# Reading an antibody interface with elongation factor 1-beta, side chain by side chain

The target is elongation factor 1-beta: MGEVAVQYKIMPDPDIEVNVDDLMNLLQNLDESLGKVHNVEKKPLAFGLMFIELHAVIEDAEGLIDKFEAEMSSIEGVGEIEVLGMGRLL

The starting binder is an antibody Fv: VH: QVQLVQSGAEVKKPGASVKVSCKASGYTFTNDFIHWVRQAPGQGLEWMGYIYTYRGTAKYNEKFRGKATMTSDTSASTAYMELSSLRSDDTAVYYCARTSLTSPGMGYWGQGTTVTVSS VL: DIVMTQSPSTLSASVGDRVTITCKASQDVDDFLAWYQQKPGKAPKLLISDADTLQSGVPSRFSGSGSGTEFTLTISSLQPDDFATYFCQQYEQIPLTFGQGTKLEIK

The two are predicted to dock like this:
Amino acid sequence: MGEVAVQYKIMPDPDIEVNVDDLMNLLQNLDESLGKVHNVEKKPLAFGLMFIELHAVIEDAEGLIDKFEAEMSSIEGVGEIEVLGMGRLL
Amino acid sequence: QVQLVQSGAEVKKPGASVKVSCKASGYTFTNDFIHWVRQAPGQGLEWMGYIYTYRGTAKYNEKFRGKATMTSDTSASTAYMELSSLRSDDTAVYYCARTSLTSPGMGYWGQGTTVTVSS
Amino acid sequence: DIVMTQSPSTLSASVGDRVTITCKASQDVDDFLAWYQQKPGKAPKLLISDADTLQSGVPSRFSGSGSGTEFTLTISSLQPDDFATYFCQQYEQIPLTFGQGTKLEIK
Repeated sequence: MGEVAVQYKIMPDPDIEVNVDDLMNLLQNLDESLGKVHNVEKKPLAFGLMFIELHAVIEDAEGLIDKFEAEMSSIEGVGEIEVLGMGRLL
Repeated sequence: QVQLVQSGAEVKKPGASVKVSCKASGYTFTNDFIHWVRQAPGQGLEWMGYIYTYRGTAKYNEKFRGKATMTSDTSASTAYMELSSLRSDDTAVYYCARTSLTSPGMGYWGQGTTVTVSS
Repeated sequence: DIVMTQSPSTLSASVGDRVTITCKASQDVDDFLAWYQQKPGKAPKLLISDADTLQSGVPSRFSGSGSGTEFTLTISSLQPDDFATYFCQQYEQIPLTFGQGTKLEIK
């Protein structure tokens, strides 16, 4: 029983015209096989750009966090992903 | 160490154009913003726009739309700004400056390029 | 456009003085505020980002404070090297805008 709560800062790609709300919906509805998205919020960044703060719970098994992050990165319009915090549950 | 080195001073006549270069070194020239800022003699700083260096998307201060064209060449690690239809009030020092999404303050500046427009 | 208004426009002070420069934004810019120092003939130098974050290599006598629409730059004990023009700048939205500048003169 190892689950890890992870807080992400997800930056939309500045070169791609994407509706940030649509991106948030895509992230909220990721396949739960790799991790469960708990909360998704948009926040101001700079230059009129927004970022997305996302909280997920991921099973603490080898490579699953990396796979979850790769799945988020595969979404068109997702740019840089930064881990803001991480903590073991239970 | 990050450095931005700009092309040399230019003297132009009204109606001409000028292309200023800003060569970056000491980092990978991708995923950052190159801003252009002008300073007329004895005046303050005025933001002209930026180019995001990944795909070369530019955003302009509306005041300079149609006057300035910002481009980049990733293979040369160089950003460019072209000013068209020059007038005497385009006489200024033009700076390039670098930011990123994680460091949006302009921490790295070129040395400036003086453009003088006179008949 | 967000107008950034600095005060004073010119400030005369002596070595060792505490100096305060203020910057007002016409709209809320949160803490998306930078301070720059510029000496004659030179490019601006970033001192402070995020209203209060001192940049690496900047002397600790410099500090920034404020949020929203009112910001200050403070030099706690003025040194001869601090003789320059200072600019605030918002980066909350485009166009990015600078204050008109404060020239700090040493008596």

Effects on binding are read from predicted complexes, so every structure and outcome here is computed, not measured. Residues are numbered sequentially along each chain, not by an antibody scheme. Binder residues are labelled heavy or light, and all others belong to the target.

The site has two main parts. One is a hydrophobic stretch from P44 to L49, with F47 and G48 in a loop between strands. In the starting model, F47 is surrounded by heavy F33, H35, Y50, T99 and P104, together with light Y91, I94 and L96. The other part runs from M11 into the acidic loop of D13, P14 and D15, which faces CDR-H2.

Each mutant is built on the best design so far, called the baseline, and compared with it.

## 1. Heavy T102->S/light F32->M

The mutant is heavy T102->S/light F32->M; predicted target binding is enhanced.

Heavy T102, in CDR-H3, only grazes M11 and E80, and the smaller serine makes no lasting contact. In CDR-L1, light F32 rests against P44 and L45, and methionine keeps both partners. A flexible chain may fit this hydrophobic patch better than a rigid ring, although the contacts do not reveal which change matters. Both enter the baseline.

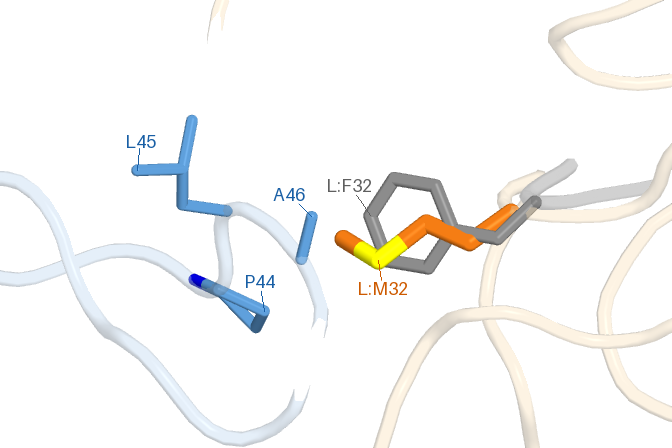
Light F32->M beside target P44, L45 and A46, with the old side chain in gray, the new one in orange and target residues in blue. The close-ups each come from a single predicted structure, whose polar contacts are dashed; some don't hold up in repeat predictions, and the text doesn't count them.

## 2. Heavy Y52->N/light L96->F

The heavy Y52->N/light L96->F change is predicted to hurt binding badly.

In the baseline, heavy Y52 of CDR-H2 lies against P14 and D15, while light L96 of CDR-L3 touches F47. The mutant cannot be placed reliably on the target, so its contacts are unknown. Asparagine lacks the broad ring that suits a proline neighbour, and phenylalanine may crowd F47. Either could explain the loss, and neither is kept.

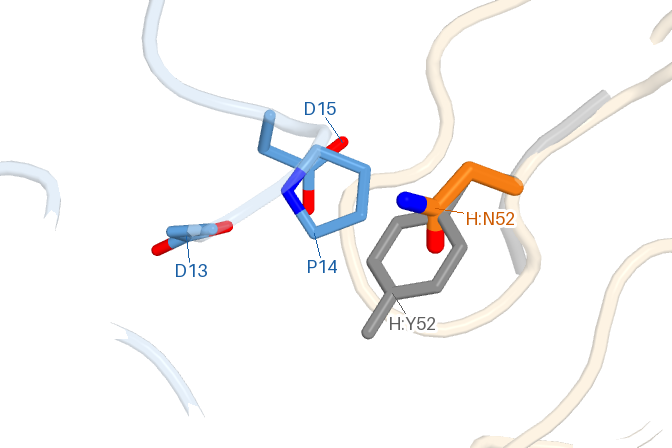
Heavy Y52->N near target D13, P14 and D15, with the mutant laid onto the baseline pose.

## 3. Light E92->Y/light I94->L

Introduced into the baseline, light E92->Y/light I94->L produces a gain in predicted binding.

Both positions are in CDR-L3. Light E92 holds F47 and G48 through hydrogen bonds between backbones, which need no glutamate side chain. Tyrosine retains the bond to G48 and adds packing against P44, though the bond to F47 drops out. Light L94 touches F47 as isoleucine does. Trading a charge for a ring beside proline is a plausible source of the gain, but the reshaped neighbour of F47 could also contribute. Both changes carry forward.

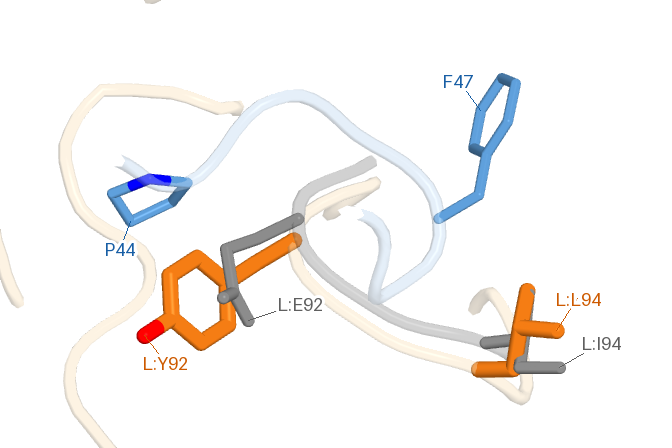
Light E92->Y/light I94->L with target P44 and F47.

## 4. Heavy H35->L/heavy R55->S

With heavy H35->L/heavy R55->S, the design likely ranks far below the baseline in predicted binding.

Heavy H35, in CDR-H1, lines the pocket around F47, whereas leucine finds no steady partner. In CDR-H2, heavy R55 lies against D15 and makes a backbone hydrogen bond with it. Serine still hydrogen-bonds to D15 but loses the packing, as does nearby heavy T57.

Elsewhere, heavy L101 gains contact with L49, and light Y92 gains a backbone bond to F47. These apparently cannot offset thinner packing on both target loops. The baseline stands.

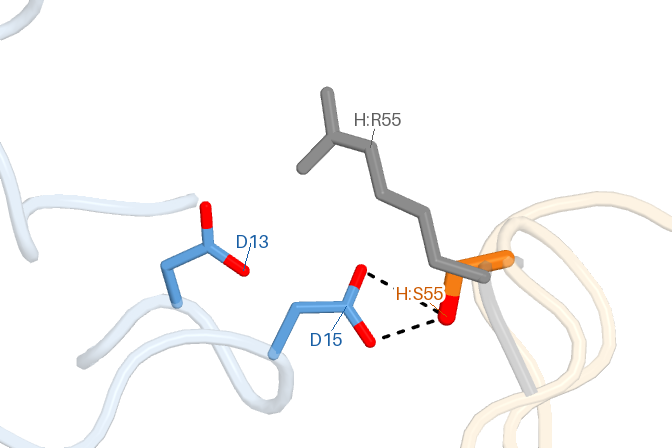
Heavy R55->S with target D13 and D15.

## 5. Light Y92->I/light L94->W

The binder is altered by light Y92->I/light L94->W. Its modelled grip on the target is greatly loosened.

Locally, little seems lost. Light I92 keeps the P44 contact and the backbone bond to G48, and light W94 reaches G48 as well as F47. Heavy R55 even gains a salt bridge to D15. However, heavy Y50 loses F47 and heavy P104 loses A46. One reading is that the bulky tryptophan disturbs how the hydrophobic loop sits between the chains, although removing the light Y92 ring may also cost something. Both changes are dropped.

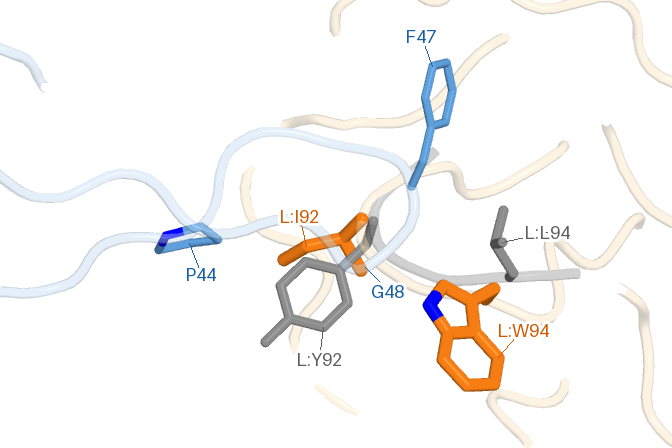
Light Y92->I/light L94->W with target P44, F47 and G48.

## 6. Heavy Y52->F/heavy T57->N

The mutant is heavy Y52->F/heavy T57->N; computed target binding is diminished.

Heavy F52 keeps the ring against P14 and D15, giving up only the hydroxyl. Heavy N57, also in CDR-H2, still touches D15 but lacks the hydrogen bond that threonine makes. That bond is the visible loss, suggesting that a polar side chain needs suitable reach and geometry to serve this aspartate. A role for the tyrosine hydroxyl cannot be excluded. The baseline is unchanged.

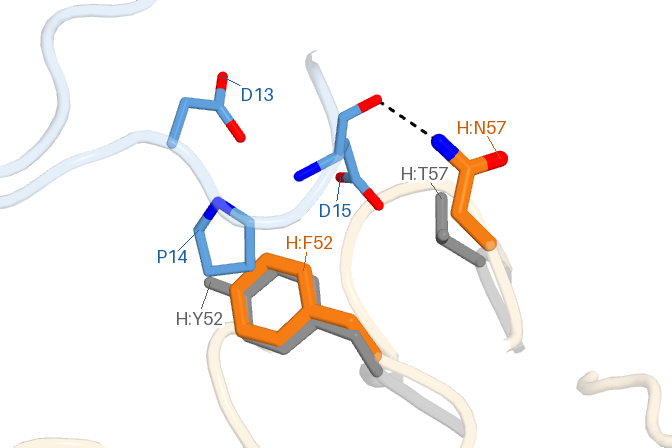
Heavy Y52->F/heavy T57->N with target D13, P14 and D15.

## 7. Heavy Y52->N/light L94->F

The heavy Y52->N/light L94->F change is expected to hurt binding severely.

It removes the ring that covers P14 and D15 and enlarges a leucine that already meets F47. No trustworthy bound arrangement emerges, so lost packing and crowding remain inferences. Heavy Y52->N also appears in mutant 2, which casts suspicion on it, but each time its companion adds bulk beside F47. Neither change is retained.

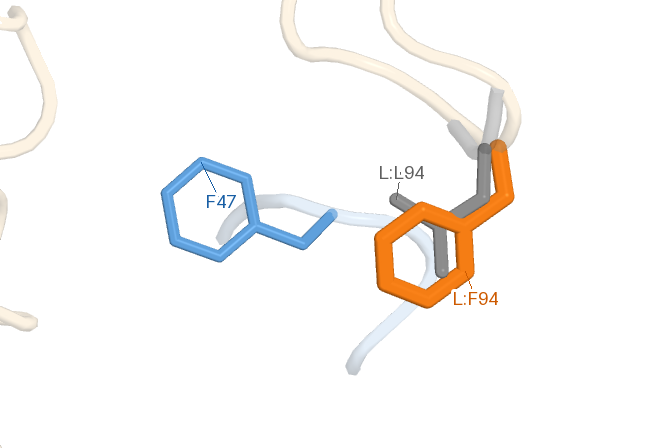
Light L94->F beside target F47, with the mutant superimposed on the baseline pose.

## 8. Heavy R55->Y/heavy G56->A

Introduced into the baseline, heavy R55->Y/heavy G56->A produces a large loss in predicted binding.

Heavy Y55 still leans on D15, but without the backbone hydrogen bond seen with arginine. Heavy G56 brushes D15, while alanine has no stable contact. The effect spreads: heavy F33 comes away from P14, and heavy Y52 and T57 lose their packing against D15. Glycine permits backbone angles that alanine disfavors, so CDR-H2 may be changing shape. Removing a positive charge beside an acidic loop could add to the cost. The pair is set aside.

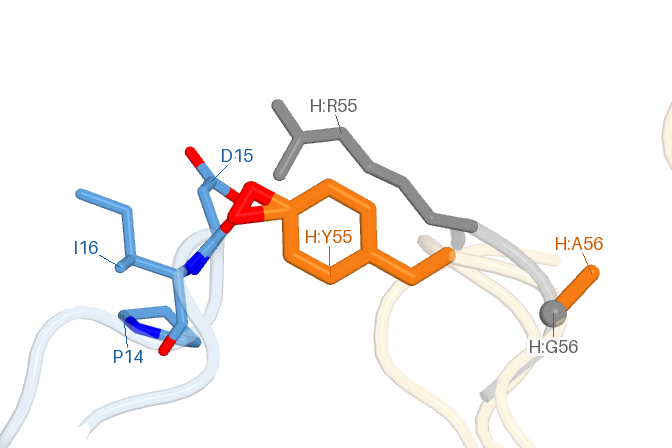
Heavy R55->Y/heavy G56->A with target P14, D15 and I16, with the old binder laid onto the new pose.

## 9. Heavy H35->Y/heavy L101->I

With heavy H35->Y/heavy L101->I, the design is predicted to rank far below the baseline as a binder.

Heavy H35 touches F47 in the baseline, and heavy L101 of CDR-H3 meets L45. The mutant's position on the target is too uncertain to read contacts from. Tyrosine may be too large for the histidine's space, and isoleucine, though as hydrophobic as leucine, branches closer to the backbone and may fit differently. The baseline keeps both of its residues.

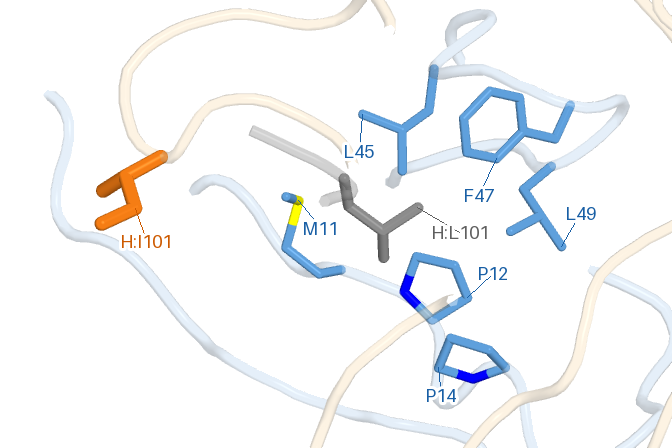
Heavy L101->I among target M11, P12, P14, L45, F47 and L49, with the mutant laid onto the baseline pose.

## 10. Heavy N31->P/light Y91->A

The binder is altered by heavy N31->P/light Y91->A. Its predicted grip is loosened.

Heavy N31, in CDR-H1, hydrogen-bonds to E80. Proline has no donor to offer and loses the contact. In CDR-L3, light A91 preserves both the backbone bond and the contact that tyrosine makes with F47, although a methyl group presumably covers less surface than a ring. The loss could come from either side of the interface, and neither change carries forward.

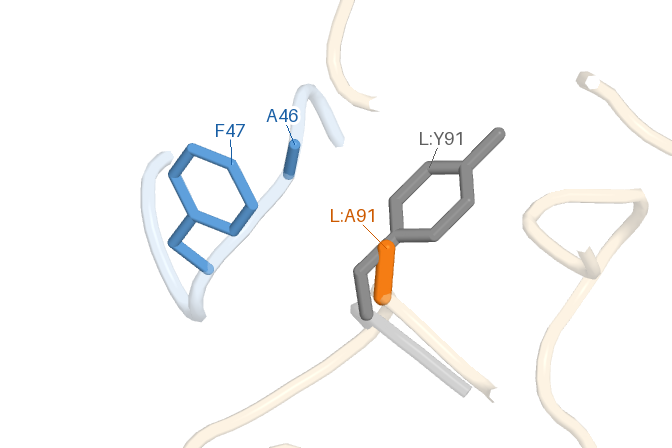
Light Y91->A with target A46 and F47.

## 11. Heavy Y52->N/light L94->W

The mutant is heavy Y52->N/light L94->W; modelled target binding is sharply diminished.

The ring against P14 and D15 is again removed, and the leucine against F47 becomes the largest side chain available. The prediction gives no dependable complex. Together with mutants 5 and 7, this suggests that light position 94 has little room for an aromatic residue, though none is tested alone. The baseline stays.

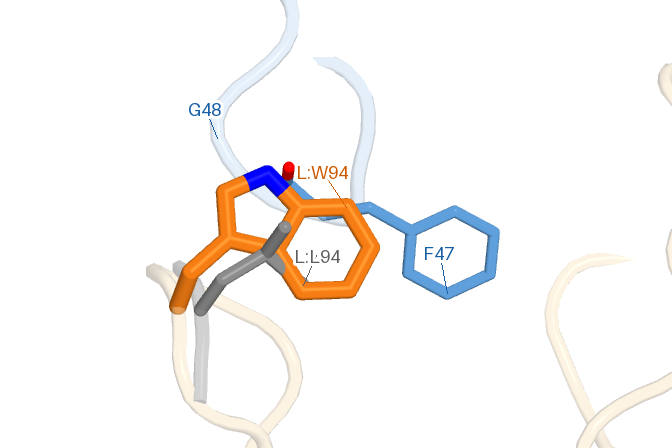
Light L94->W near target F47 and G48, with the mutant overlaid on the baseline pose.

## 12. Light Y91->D/light L96->W

The light Y91->D/light L96->W change hurts predicted binding greatly.

Both baseline residues touch F47, and light Y91 also bonds to its backbone. With no credible placement for the mutant, only chemistry offers an explanation. Aspartate would put a charge beside a hydrophobic ring, where shedding water is costly, and tryptophan could take up space that F47 needs. Both changes are discarded.

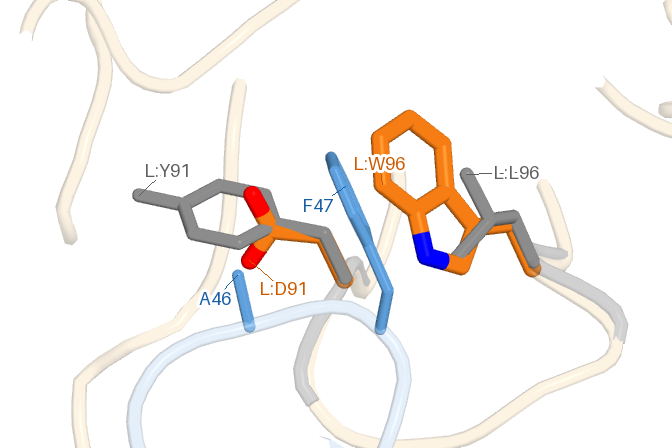
Light Y91->D/light L96->W beside target A46 and F47, with the mutant laid onto the baseline pose.

## 13. Heavy Y50->G/light D30->F

Introduced into the baseline, heavy Y50->G/light D30->F produces a steep loss in computed binding.

Heavy Y50, in CDR-H2, forms part of the wall around F47, while light D30, in CDR-L1, only skims P44. The mutant's binding mode is unresolved. Removing an aromatic wall and making its backbone more flexible seems the likelier cause, but the new phenylalanine at the rim may share the blame. Neither joins the baseline.

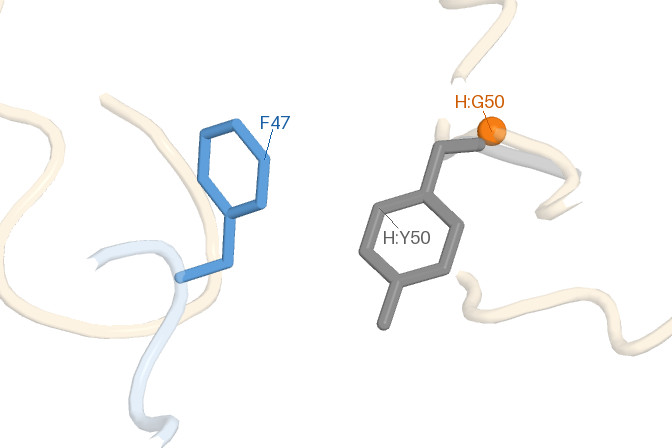
Heavy Y50->G beside target F47, with the mutant superimposed on the baseline pose.

## 14. Heavy T57->I/light Q93->L

With heavy T57->I/light Q93->L, the design is expected to rank below the baseline as a binder.

Heavy I57 keeps threonine's branched shape and its contact with D15, but has no hydroxyl for the hydrogen bond. Light position 93, in CDR-L3, stays at the fringe of F47 and G48 with either side chain. Heavy Y54 gains packing against D15, apparently without making up the difference. As in mutant 6, the setback accompanies the loss of the heavy T57 bond, which strengthens the case for that hydroxyl. The baseline holds.

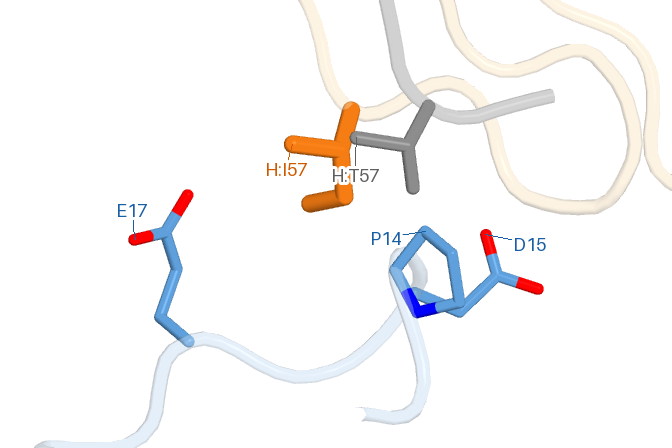
Heavy T57->I with target P14, D15 and E17.

## 15. Heavy Y54->K/light M32->I

The binder is altered by heavy Y54->K/light M32->I. Its modelled grip on the target is tightened.

Heavy Y54, in CDR-H2, has only a glancing contact with D15, and lysine has an equally faint one with D13. Light I32 keeps methionine's contact with P44 but gives up L45. Elsewhere, heavy R55 exchanges its backbone bond to D15 for a salt bridge, and heavy L101 gains L49.

Extra positive charge near the acidic loop may help even without close contact, and a compact hydrophobic residue may suit P44. Their contributions cannot be separated, and both changes enter the baseline.

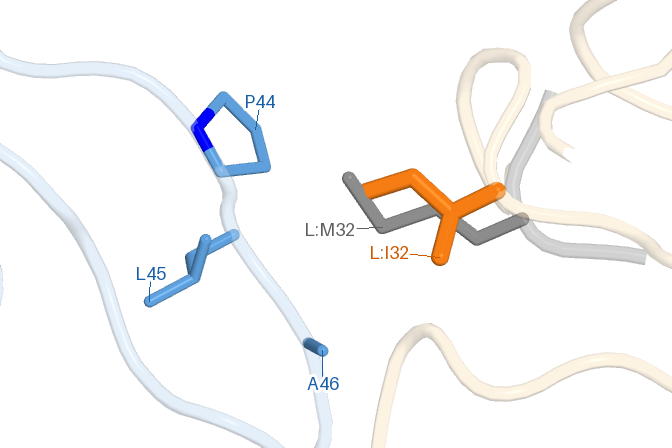
Light M32->I with target P44, L45 and A46.

## 16. Heavy L101->E/light Y91->W

The mutant is heavy L101->E/light Y91->W; predicted target binding is greatly diminished.

In this baseline, heavy L101 nestles among M11, P14, L45, F47 and L49, bridging both parts of the site. Glutamate would bring a charge into that hydrophobic hollow. Light Y91 both touches F47 and bonds to its backbone, and tryptophan might overfill its place. The mutant yields no reliable complex to check either idea against, and it is not kept.

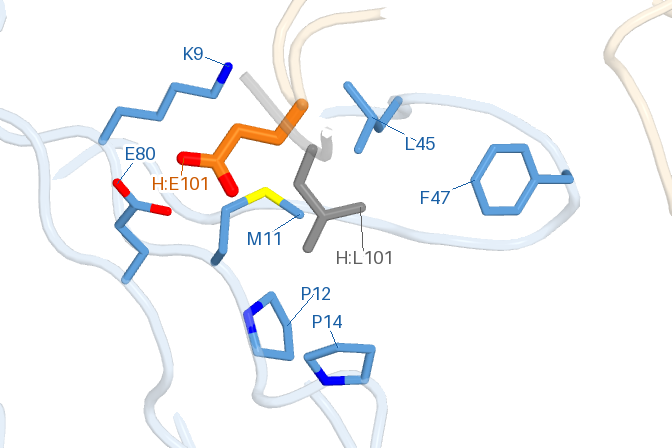
Heavy L101->E among target K9, M11, P12, P14, L45, F47 and E80.

## The resulting design

The best design overall is mutant 15: VH: QVQLVQSGAEVKKPGASVKVSCKASGYTFTNDFIHWVRQAPGQGLEWMGYIYTKRGTAKYNEKFRGKATMTSDTSASTAYMELSSLRSDDTAVYYCARTSLSSPGMGYWGQGTTVTVSS VL: DIVMTQSPSTLSASVGDRVTITCKASQDVDDILAWYQQKPGKAPKLLISDADTLQSGVPSRFSGSGSGTEFTLTISSLQPDDFATYFCQQYYQLPLTFGQGTKLEIK

Relative to the start, it carries heavy Y54->K/T102->S and light F32->I/E92->Y/I94->L. It ranks far above the start in predicted binding, and its interface is modelled with confidence.

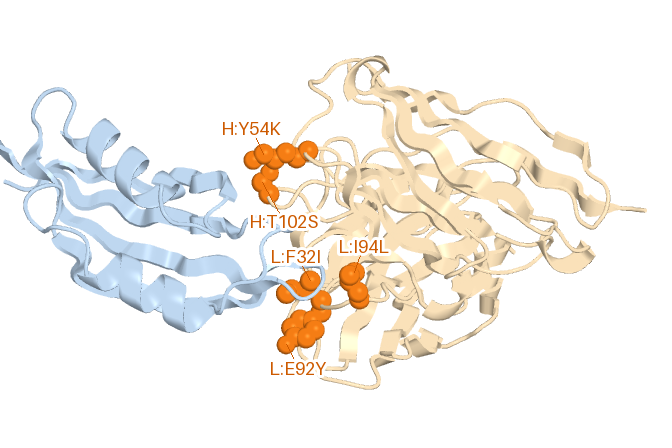
The whole final complex, with the target in pale blue, the binder in pale orange and side chains that differ from the start as orange spheres.

## What this target wants from a binder

The predictions favor a snug, uncharged pocket for target F47, built from heavy F33, H35, Y50, T99 and P104 and light Y91, L94 and L96. Light Y91 and Y92 secure the same loop through backbone bonds to F47 and G48. Nearby, the favored design sets a ring at light 92 and an aliphatic side chain at light 32 against P44, while leucine at heavy 101 fills the hydrophobic hollow between the two parts of the site.

At the acidic loop, the predictions favor an aromatic ring at heavy 52 over P14, glycine at heavy 56 and a threonine hydroxyl at heavy 57 for D15. Positive charge appears welcome here: heavy R55 forms salt bridges with D13 and D15 in the final model, with heavy K54 alongside. Heavy N31 adds a hydrogen bond to E80.

Because the changes come in pairs, these preferences are inferences at any single position. Taken together, the predictions argue against large aromatics at light 94 and 96, acidic residues at light 91 or heavy 101, replacing heavy H35, stripping the rings from heavy 50 or 52, and giving up the polar bonds to D15.